# Fitting a minibinder to an endodeoxyribonuclease

The binder covers a surface of the target, an endodeoxyribonuclease, where one face of a helix lies beside a strand near the N-terminus and an acidic loop near the C-terminus. The binder itself is a 65-residue miniprotein.

Target sequence: MKVKFTIPGIPVPKARPRVVRGHAFTPKKTKDYEALVKDVYRLTVGEYLGDSAIVATIDLYFPIPESYSKSKKRRIAEGEIKHTKRPDVDNCAKAILDALNEVAYRDDSQIVESRITKHYAIDDETRAEVILEEVF

Starting binder: MESISVEEFKKVLKENFNAKDDEAAEKLIESLAKYGYIEREGDKIYFIPSNGMRPFFYKKAVQNQ

This is the structural model for those sequences.
Amino acid sequence: MKVKFTIPGIPVPKARPRVVRGHAFTPKKTKDYEALVKDVYRLTVGEYLGDSAIVATIDLYFPIPESYSKSKKRRIAEGEIKHTKRPDVDNCAKAILDALNEVAYRDDSQIVESRITKHYAIDDETRAEVILEEVF
Amino acid sequence: MESISVEEFKKVLKENFNAKDDEAAEKLIESLAKYGYIEREGDKIYFIPSNGMRPFFYKKAVQNQ
Repeated sequence: MKVKFTIPGIPVPKARPRVVRGHAFTPKKTKDYEALVKDVYRLTVGEYLGDSAIVATIDLYFPIPESYSKSKKRRIAEGEIKHTKRPDVDNCAKAILDALNEVAYRDDSQIVESRITKHYAIDDETRAEVILEEVF
Repeated sequence: MESISVEEFKKVLKENFNAKDDEAAEKLIESLAKYGYIEREGDKIYFIPSNGMRPFFYKKAVQNQ
């Protein structure tokens, strides 16, 4: 089975839990993003892939900073400049894949292969595009 | 800040984000509002860019009119 879904908004990386008054908890921004990922999956896909081996493809689209020069923005649109700033691809993938535990699959240890790519959103379409494919 | 009607935003969610029906689209609107990506005011949706919601939803909705 192969499923595809899109998470709107700027991709949010998995952040380390913070300690407040002796309690460790996930920062609100990460927690809210993970909850959105769950809701999007349930409402647009809803399939449970069980214990299958899964290949994940994740494309992350980040905004082009308004402070960049016209020349730099043009080079980004032409594919000459890639997104080489924070956040890291692995932290963003972790937030998405962790959020899908017990929703799309039992555990993200089932992901046997992943390809994660950062892009600039040329049309200001900030989002994460996700494909999950069962291998067997 | 520009807005889109709730009905036009539901079309975007169904066509571009694969919400299977109006009920799913309405629940997505509730989720997006709950987590601070949009504000719903009557029959209008306002995007909240500082929380990572960019105007591309607005551009898509206008194109689909």

All structures and binding outcomes here are computed rather than measured. Each trial alters the best design so far, and its changes carry forward only where I say they are kept. Target residues are labelled as such; all others belong to the binder.

## The target's strand and helix

Trial 1 combines Phe17Tyr and Leu32Pro. Phe17, in the binder's first helix, rests on target Thr6 and Pro8, while Leu32, in the second, meets target Leu36. Here is the call for the pair: predicted binding is sharply down. The model finds no reliable placement for the variant. Proline probably disrupts the second helix, though the tyrosine may contribute.

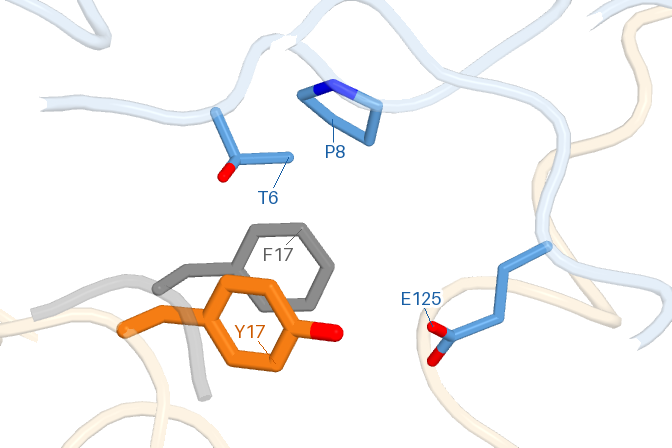
Phe17Tyr beside target Thr6, Pro8 and Glu125, with the old side chain gray, the new one orange and target residues blue. Throughout, dashed lines are the polar contacts of just the one model drawn; a bond that most other predictions lack is treated as absent in the text.

Trial 2 makes Asn18Gly, Tyr35His and Arg54Glu. Loop residue Asn18 grazes target Lys4, Leu43 and Thr44, Tyr35 in the second helix lies against target Asp32 and Ala35, and Arg54 in the third has no lasting partner. Put simply, this binder is predicted to stick about as before. His35 keeps the tyrosine's contacts, suggesting that either ring fits.

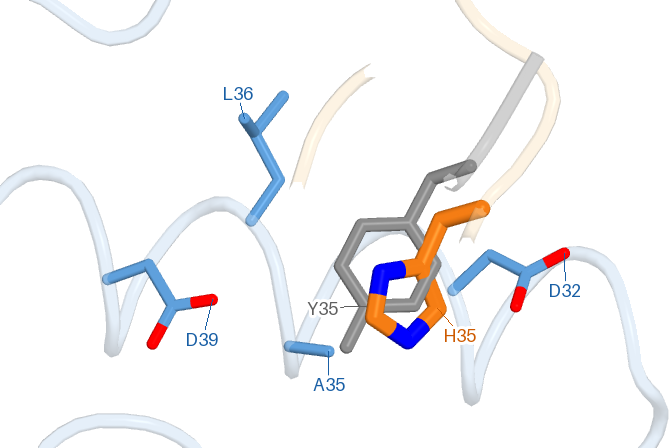
Tyr35His with target Asp32, Ala35, Leu36 and Asp39.

Trial 3 tries Phe17Gln, Gly52Thr and Arg54Phe. Phe17 covers target Thr6 and Pro8, loop residue Gly52 skims target Gly9, Ile10 and Thr126, and Arg54 is free. Next to the starting design, this variant is expected to bind far worse. Its position on the target is uncertain. Losing a nonpolar ring and crowding the loop are both plausible causes.

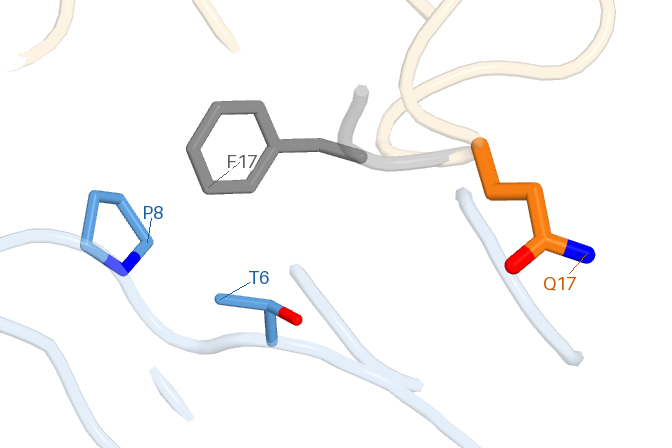
Phe17Gln, overlaid on the earlier design's pose, with target Thr6 and Pro8.

## The acidic loop and the interface rim

Trial 4 brings Tyr35His, Asn51Thr and Phe56Tyr. Tyr35 touches target Asp32 and Ala35, loop residue Asn51 has no steady partner, and Phe56 in the third helix leans on target Glu125. With these changes, the modelled binder holds the target more firmly, and all are kept. His35 adds a hydrogen bond to target Asp32, Thr51 forms a backbone-to-backbone hydrogen bond with target Ile10, and Tyr56 spreads across target Thr6, Pro8, Glu125 and Arg127. Threonine may help by shaping the loop, but no change can be credited alone.

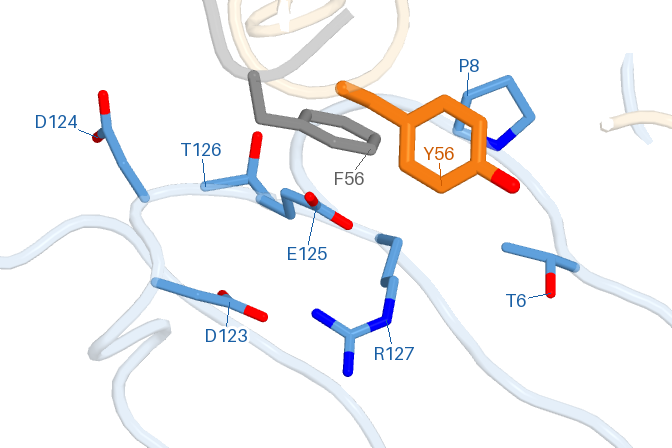
Phe56Tyr among target Thr6, Pro8, Glu125 and Arg127.

Trial 5 pairs Asn18Leu with Lys59Tyr. Asn18 brushes target Leu43 and Thr44; Lys59, in the third helix, touches target Glu125 and hydrogen-bonds to the backbone of target Asp123. The predicted complex is much less tight than with the best design so far. Leu18 reaches target Pro8, while Phe17 loses the strand, Leu28 loses target Val40, and Tyr59 finds no partner. The leucine may displace Phe17, and removing a positive charge beside an acidic loop probably hurts too.

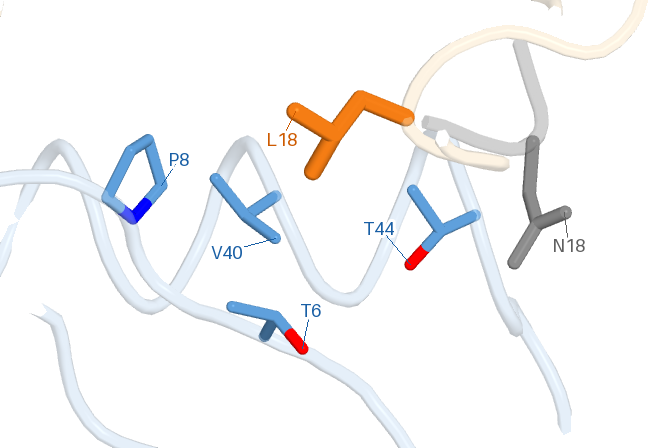
Asn18Leu with target Thr6, Pro8, Val40 and Thr44.

Trial 6 makes Asn18Gly and Val62Leu. Asn18 again lies lightly against target Leu43 and Thr44, and Val62 in the third helix makes no consistent contact. Here is the call: computed binding is up, and both changes are kept. The contacts are essentially unchanged and do not explain the gain.

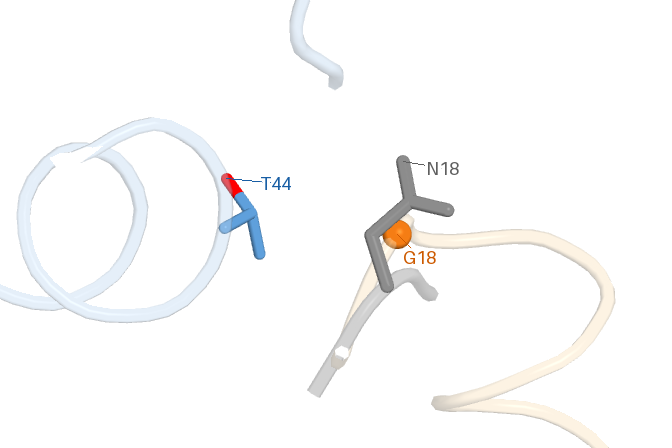
Asn18Gly near target Thr44.

## Along the strand and its adjoining loop

Trial 7 combines Phe17Arg, Thr51Val and Phe57Tyr. Phe17 sits on target Thr6 and Pro8, Thr51 bonds to the backbone of target Ile10, and Phe57 in the third helix also meets target Pro8. Put simply, the variant is predicted to stick far less tightly. Arg17 only grazes target Thr44 and Val51 loses the backbone bond, while Tyr57 stays on target Pro8. Those losses seem to outweigh a new salt bridge from Arg54 to target Asp124.

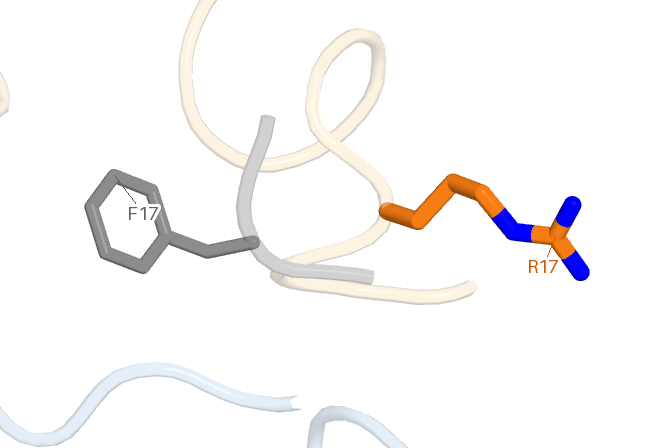
Phe17Arg, with the old binder overlaid on the new pose and no target residue near enough to draw.

Trial 8 tries Phe17Tyr and Thr51Leu, at the same contacts with target Thr6, Pro8 and Ile10. Next to the best design so far, it binds far worse in the model. Tyr17 keeps the strand contacts and even hydrogen-bonds to target Glu125, but Leu51 merely skims target Gly9 and Ile10. The missing backbone bond is the likelier cause, a reminder that side-chain changes can disturb main-chain contacts.

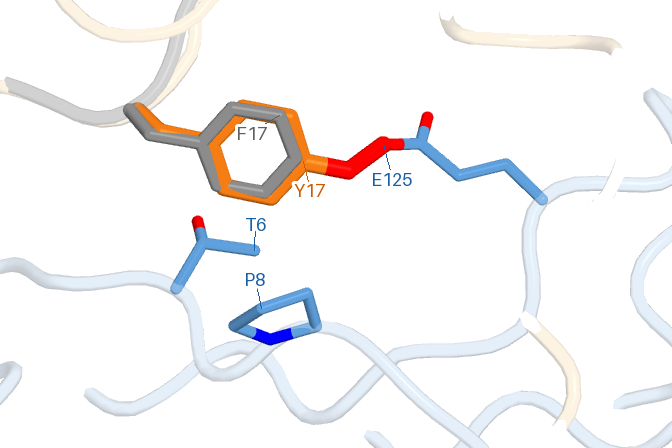
Phe17Tyr with target Thr6, Pro8 and Glu125.

Trial 9 pairs Phe17Leu with Arg54Pro. Phe17 covers target Thr6 and Pro8, and Arg54 just reaches target Asp124. With these changes, the binder is expected to hold the target less firmly. Leu17 retains only target Thr6, Pro54 has no partner, and Met53 slips off target Pro8. Proline may distort the start of the third helix, uncovering a patch that the smaller leucine fails to reach here.

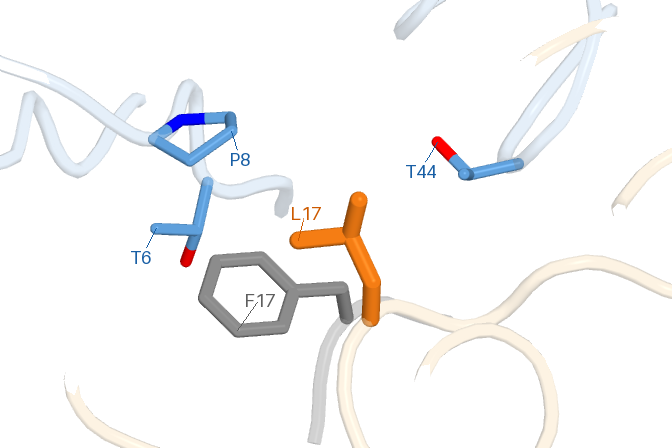
Phe17Leu with target Thr6, Pro8 and Thr44.

## The helix face and the binder's loop

Trial 10 makes His35Phe and Gly52Arg. His35 touches target Ala35 and hydrogen-bonds to target Asp32, while the Gly52 backbone bonds to target Thr126. The modelled complex is far less tight than with the best design so far. Both bonds disappear, as does the one from Thr51 to target Ile10. Arg52 and Lys59 gain salt bridges to target Asp124 and Asp123 respectively, but charge pairing apparently cannot compensate.

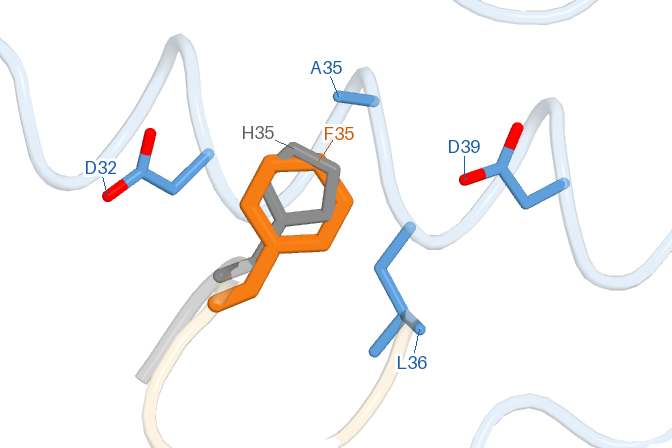
His35Phe with target Asp32, Ala35, Leu36 and Asp39.

Trial 11 brings Leu28Pro, Tyr37Asp and Tyr56Gln. Leu28, in the second helix, nestles against target Val40 and Leu43, loop residue Tyr37 meets target Leu36, and Tyr56 currently touches target Glu125 and Arg127. Here is the call: predicted binding is steeply down. No dependable bound arrangement emerges. A helix-breaking proline and the loss of aromatic surfaces could each be responsible.

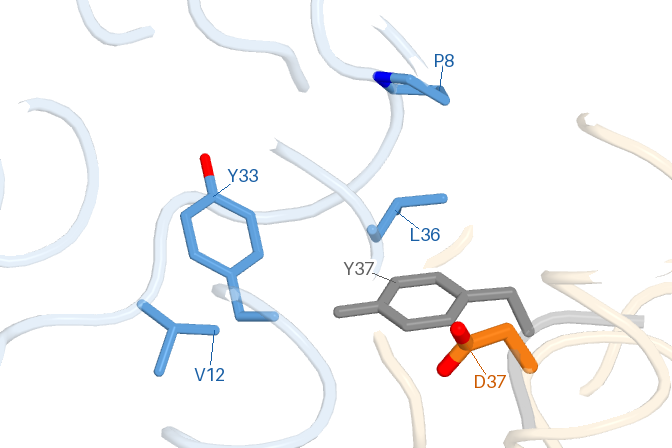
Tyr37Asp, overlaid on the earlier design's pose, with target Pro8, Val12, Tyr33 and Leu36.

Trial 12 tries Gly52Ser and Arg54Lys. Gly52 bonds to target Thr126, and Arg54 brushes target Asp124. Put simply, the pair makes the modelled binder stick much less tightly. Ser52 keeps the bond and presses against target Ile10 and Thr126, Lys54 has no steady contact, and Lys59 gains salt bridges to target Asp123 and Glu125. These contacts do not explain the drop; perhaps the loop needs a backbone shape that glycine adopts most easily.

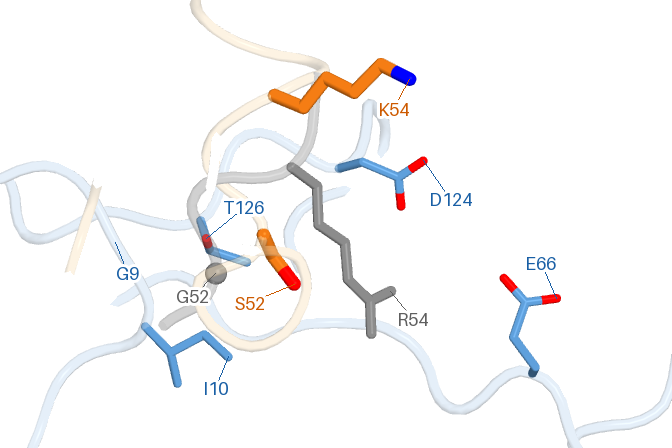
Gly52Ser and Arg54Lys with target Gly9, Ile10, Asp124 and Thr126.

Trial 13 combines Lys27Leu, His35Tyr and Met53Leu. Lys27 in the second helix lies along target Leu43, His35 meets target Asp32 and Ala35, and Met53 in the third helix touches target Pro8. Next to the best design so far, the variant is predicted to bind about equally well, and it is not kept. All these neighbours remain, although Tyr35 lacks the hydrogen bond to target Asp32, suggesting that this bond is dispensable.

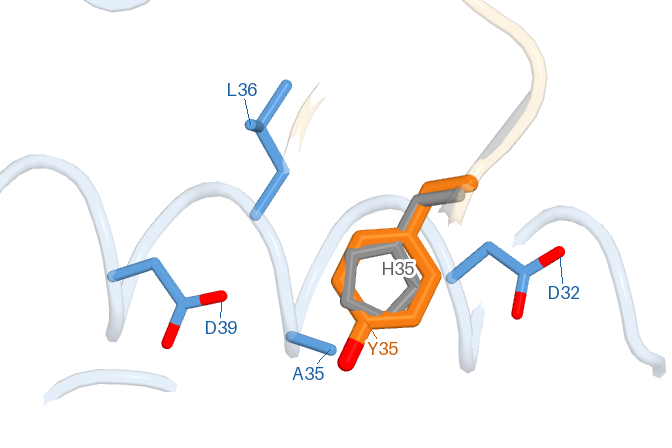
His35Tyr with target Asp32, Ala35, Leu36 and Asp39.

## Between the strand and the helix

Trial 14 pairs Tyr37Trp with Met53Glu. Tyr37 rests on target Leu36 and Met53 on target Pro8. With these changes, the binder is predicted to hold the target far less firmly. It cannot be placed with confidence. Burying a charge on this nonpolar patch would be costly, and tryptophan may be too bulky.

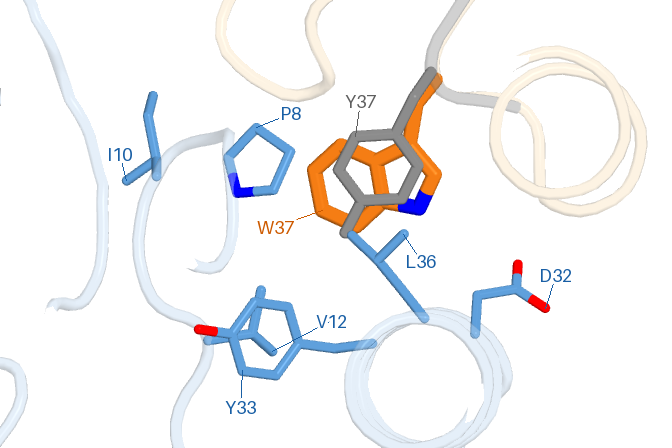
Tyr37Trp, overlaid on the earlier design's pose, with target Pro8, Ile10, Tyr33 and Leu36.

Trial 15 makes Phe17Leu and Leu32Phe. Phe17 lies on target Thr6 and Pro8, and Leu32 on target Leu36. The computed complex is tighter than with the best design so far, and both changes are kept. Leu17 touches target Thr6, Pro8 and Thr44, and Phe32 spans target Leu36 and Val40. Met53 also reaches target Leu36, and Lys60 forms a salt bridge with target Glu125. Since Phe17Leu was part of a loss in trial 9, its value may depend on its partners, with the larger Phe32 complementing the smaller Leu17.

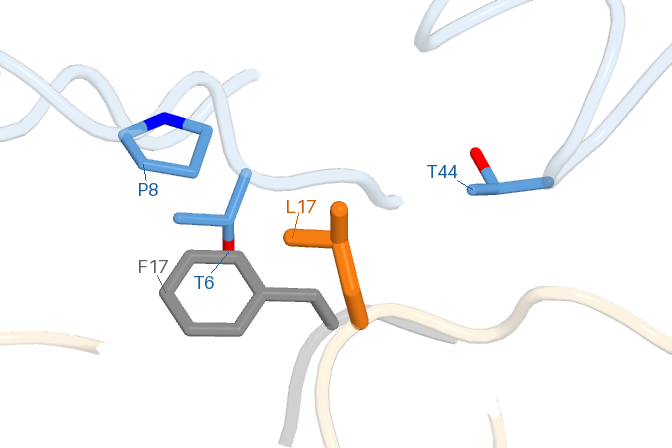
Phe17Leu beside target Thr6, Pro8 and Thr44.

Trial 16 tries Gly18Tyr and Gly52His. Gly18 grazes target Leu43 and Thr44, and Gly52 bonds to target Thr126. Here is the call: expected binding is far down. Tyr18 bonds to the backbone of target Thr6 and covers target Pro8, Val40 and Thr44, while Leu17 loses its contacts. His52 touches target Ile10, Pro63 and Thr126 without the hydrogen bond. As in trial 5, a large residue at position 18 seems to displace its neighbour, and the loop change may add to the cost.

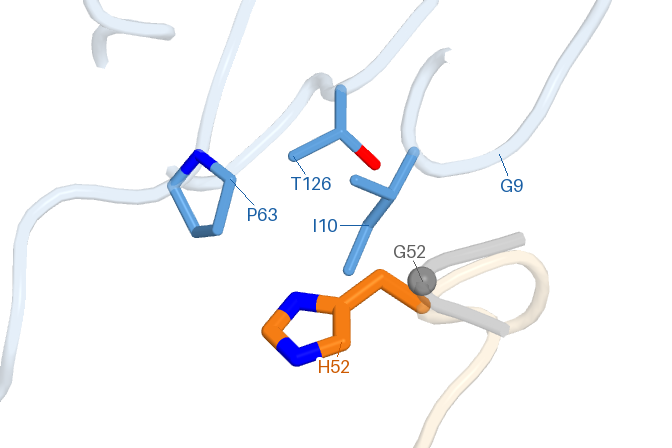
Gly52His with target Gly9, Ile10, Pro63 and Thr126.

Trial 17 pairs Gly18Tyr with Gly52Ala, replacing the same glycines beside target Leu43, Thr44 and Thr126. Put simply, this binder is predicted to stick far less tightly. The model settles on no trustworthy arrangement. Even a methyl group may be unwelcome at position 52, but its effect cannot be separated from that of Tyr18.

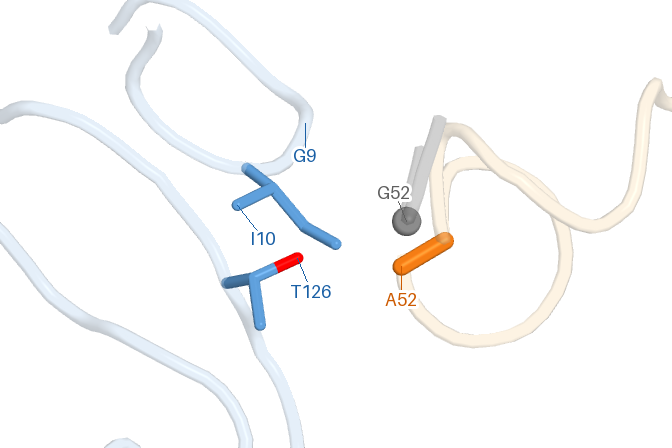
Gly52Ala, with target Gly9, Ile10 and Thr126.

## The whole interface

The overall best design comes from trial 15 and is predicted to bind far better than the start. It carries Phe17Leu, Asn18Gly, Leu32Phe, Tyr35His, Asn51Thr, Phe56Tyr and Val62Leu.

Final binder: MESISVEEFKKVLKENLGAKDDEAAEKLIESFAKHGYIEREGDKIYFIPSTGMRPYFYKKALQNQ

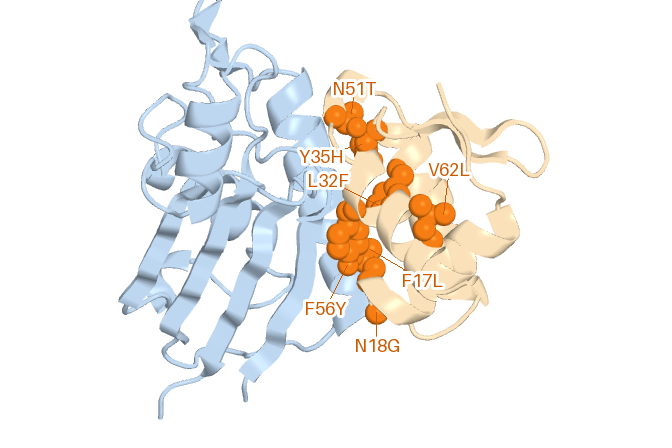
The final complex, with the target pale blue, the binder pale orange and side chains that differ from the start as orange spheres.

The predictions favor continuous nonpolar cover over target Pro8, Leu36, Val40 and Leu43. Leu17, Met53, Tyr56 and Phe57 gather around the target's proline, while Leu28, Phe32 and Tyr37 line its helix. Position 35 appears to accept histidine or tyrosine.

Polar contacts border that core. Ser31 hydrogen-bonds to target Asp39, and Lys59 and Lys60 engage the acidic loop. The favored designs have threonine at 51 and glycine at 52, whose backbones bond to target Ile10 and Thr126, plus glycine at 18, which seems to leave room for residue 17.

Because the changes came in groups, the cautions are inferences. The predictions argue against proline in the binder's helices, strongly polar or charged residues at 17 or 53, bulk at 18, purely nonpolar side chains at 51, and replacing Gly52. Extra salt bridges do not rescue predicted binding in variants that alter Thr51 or Gly52, so preserve that loop and the nonpolar fit before adding charge.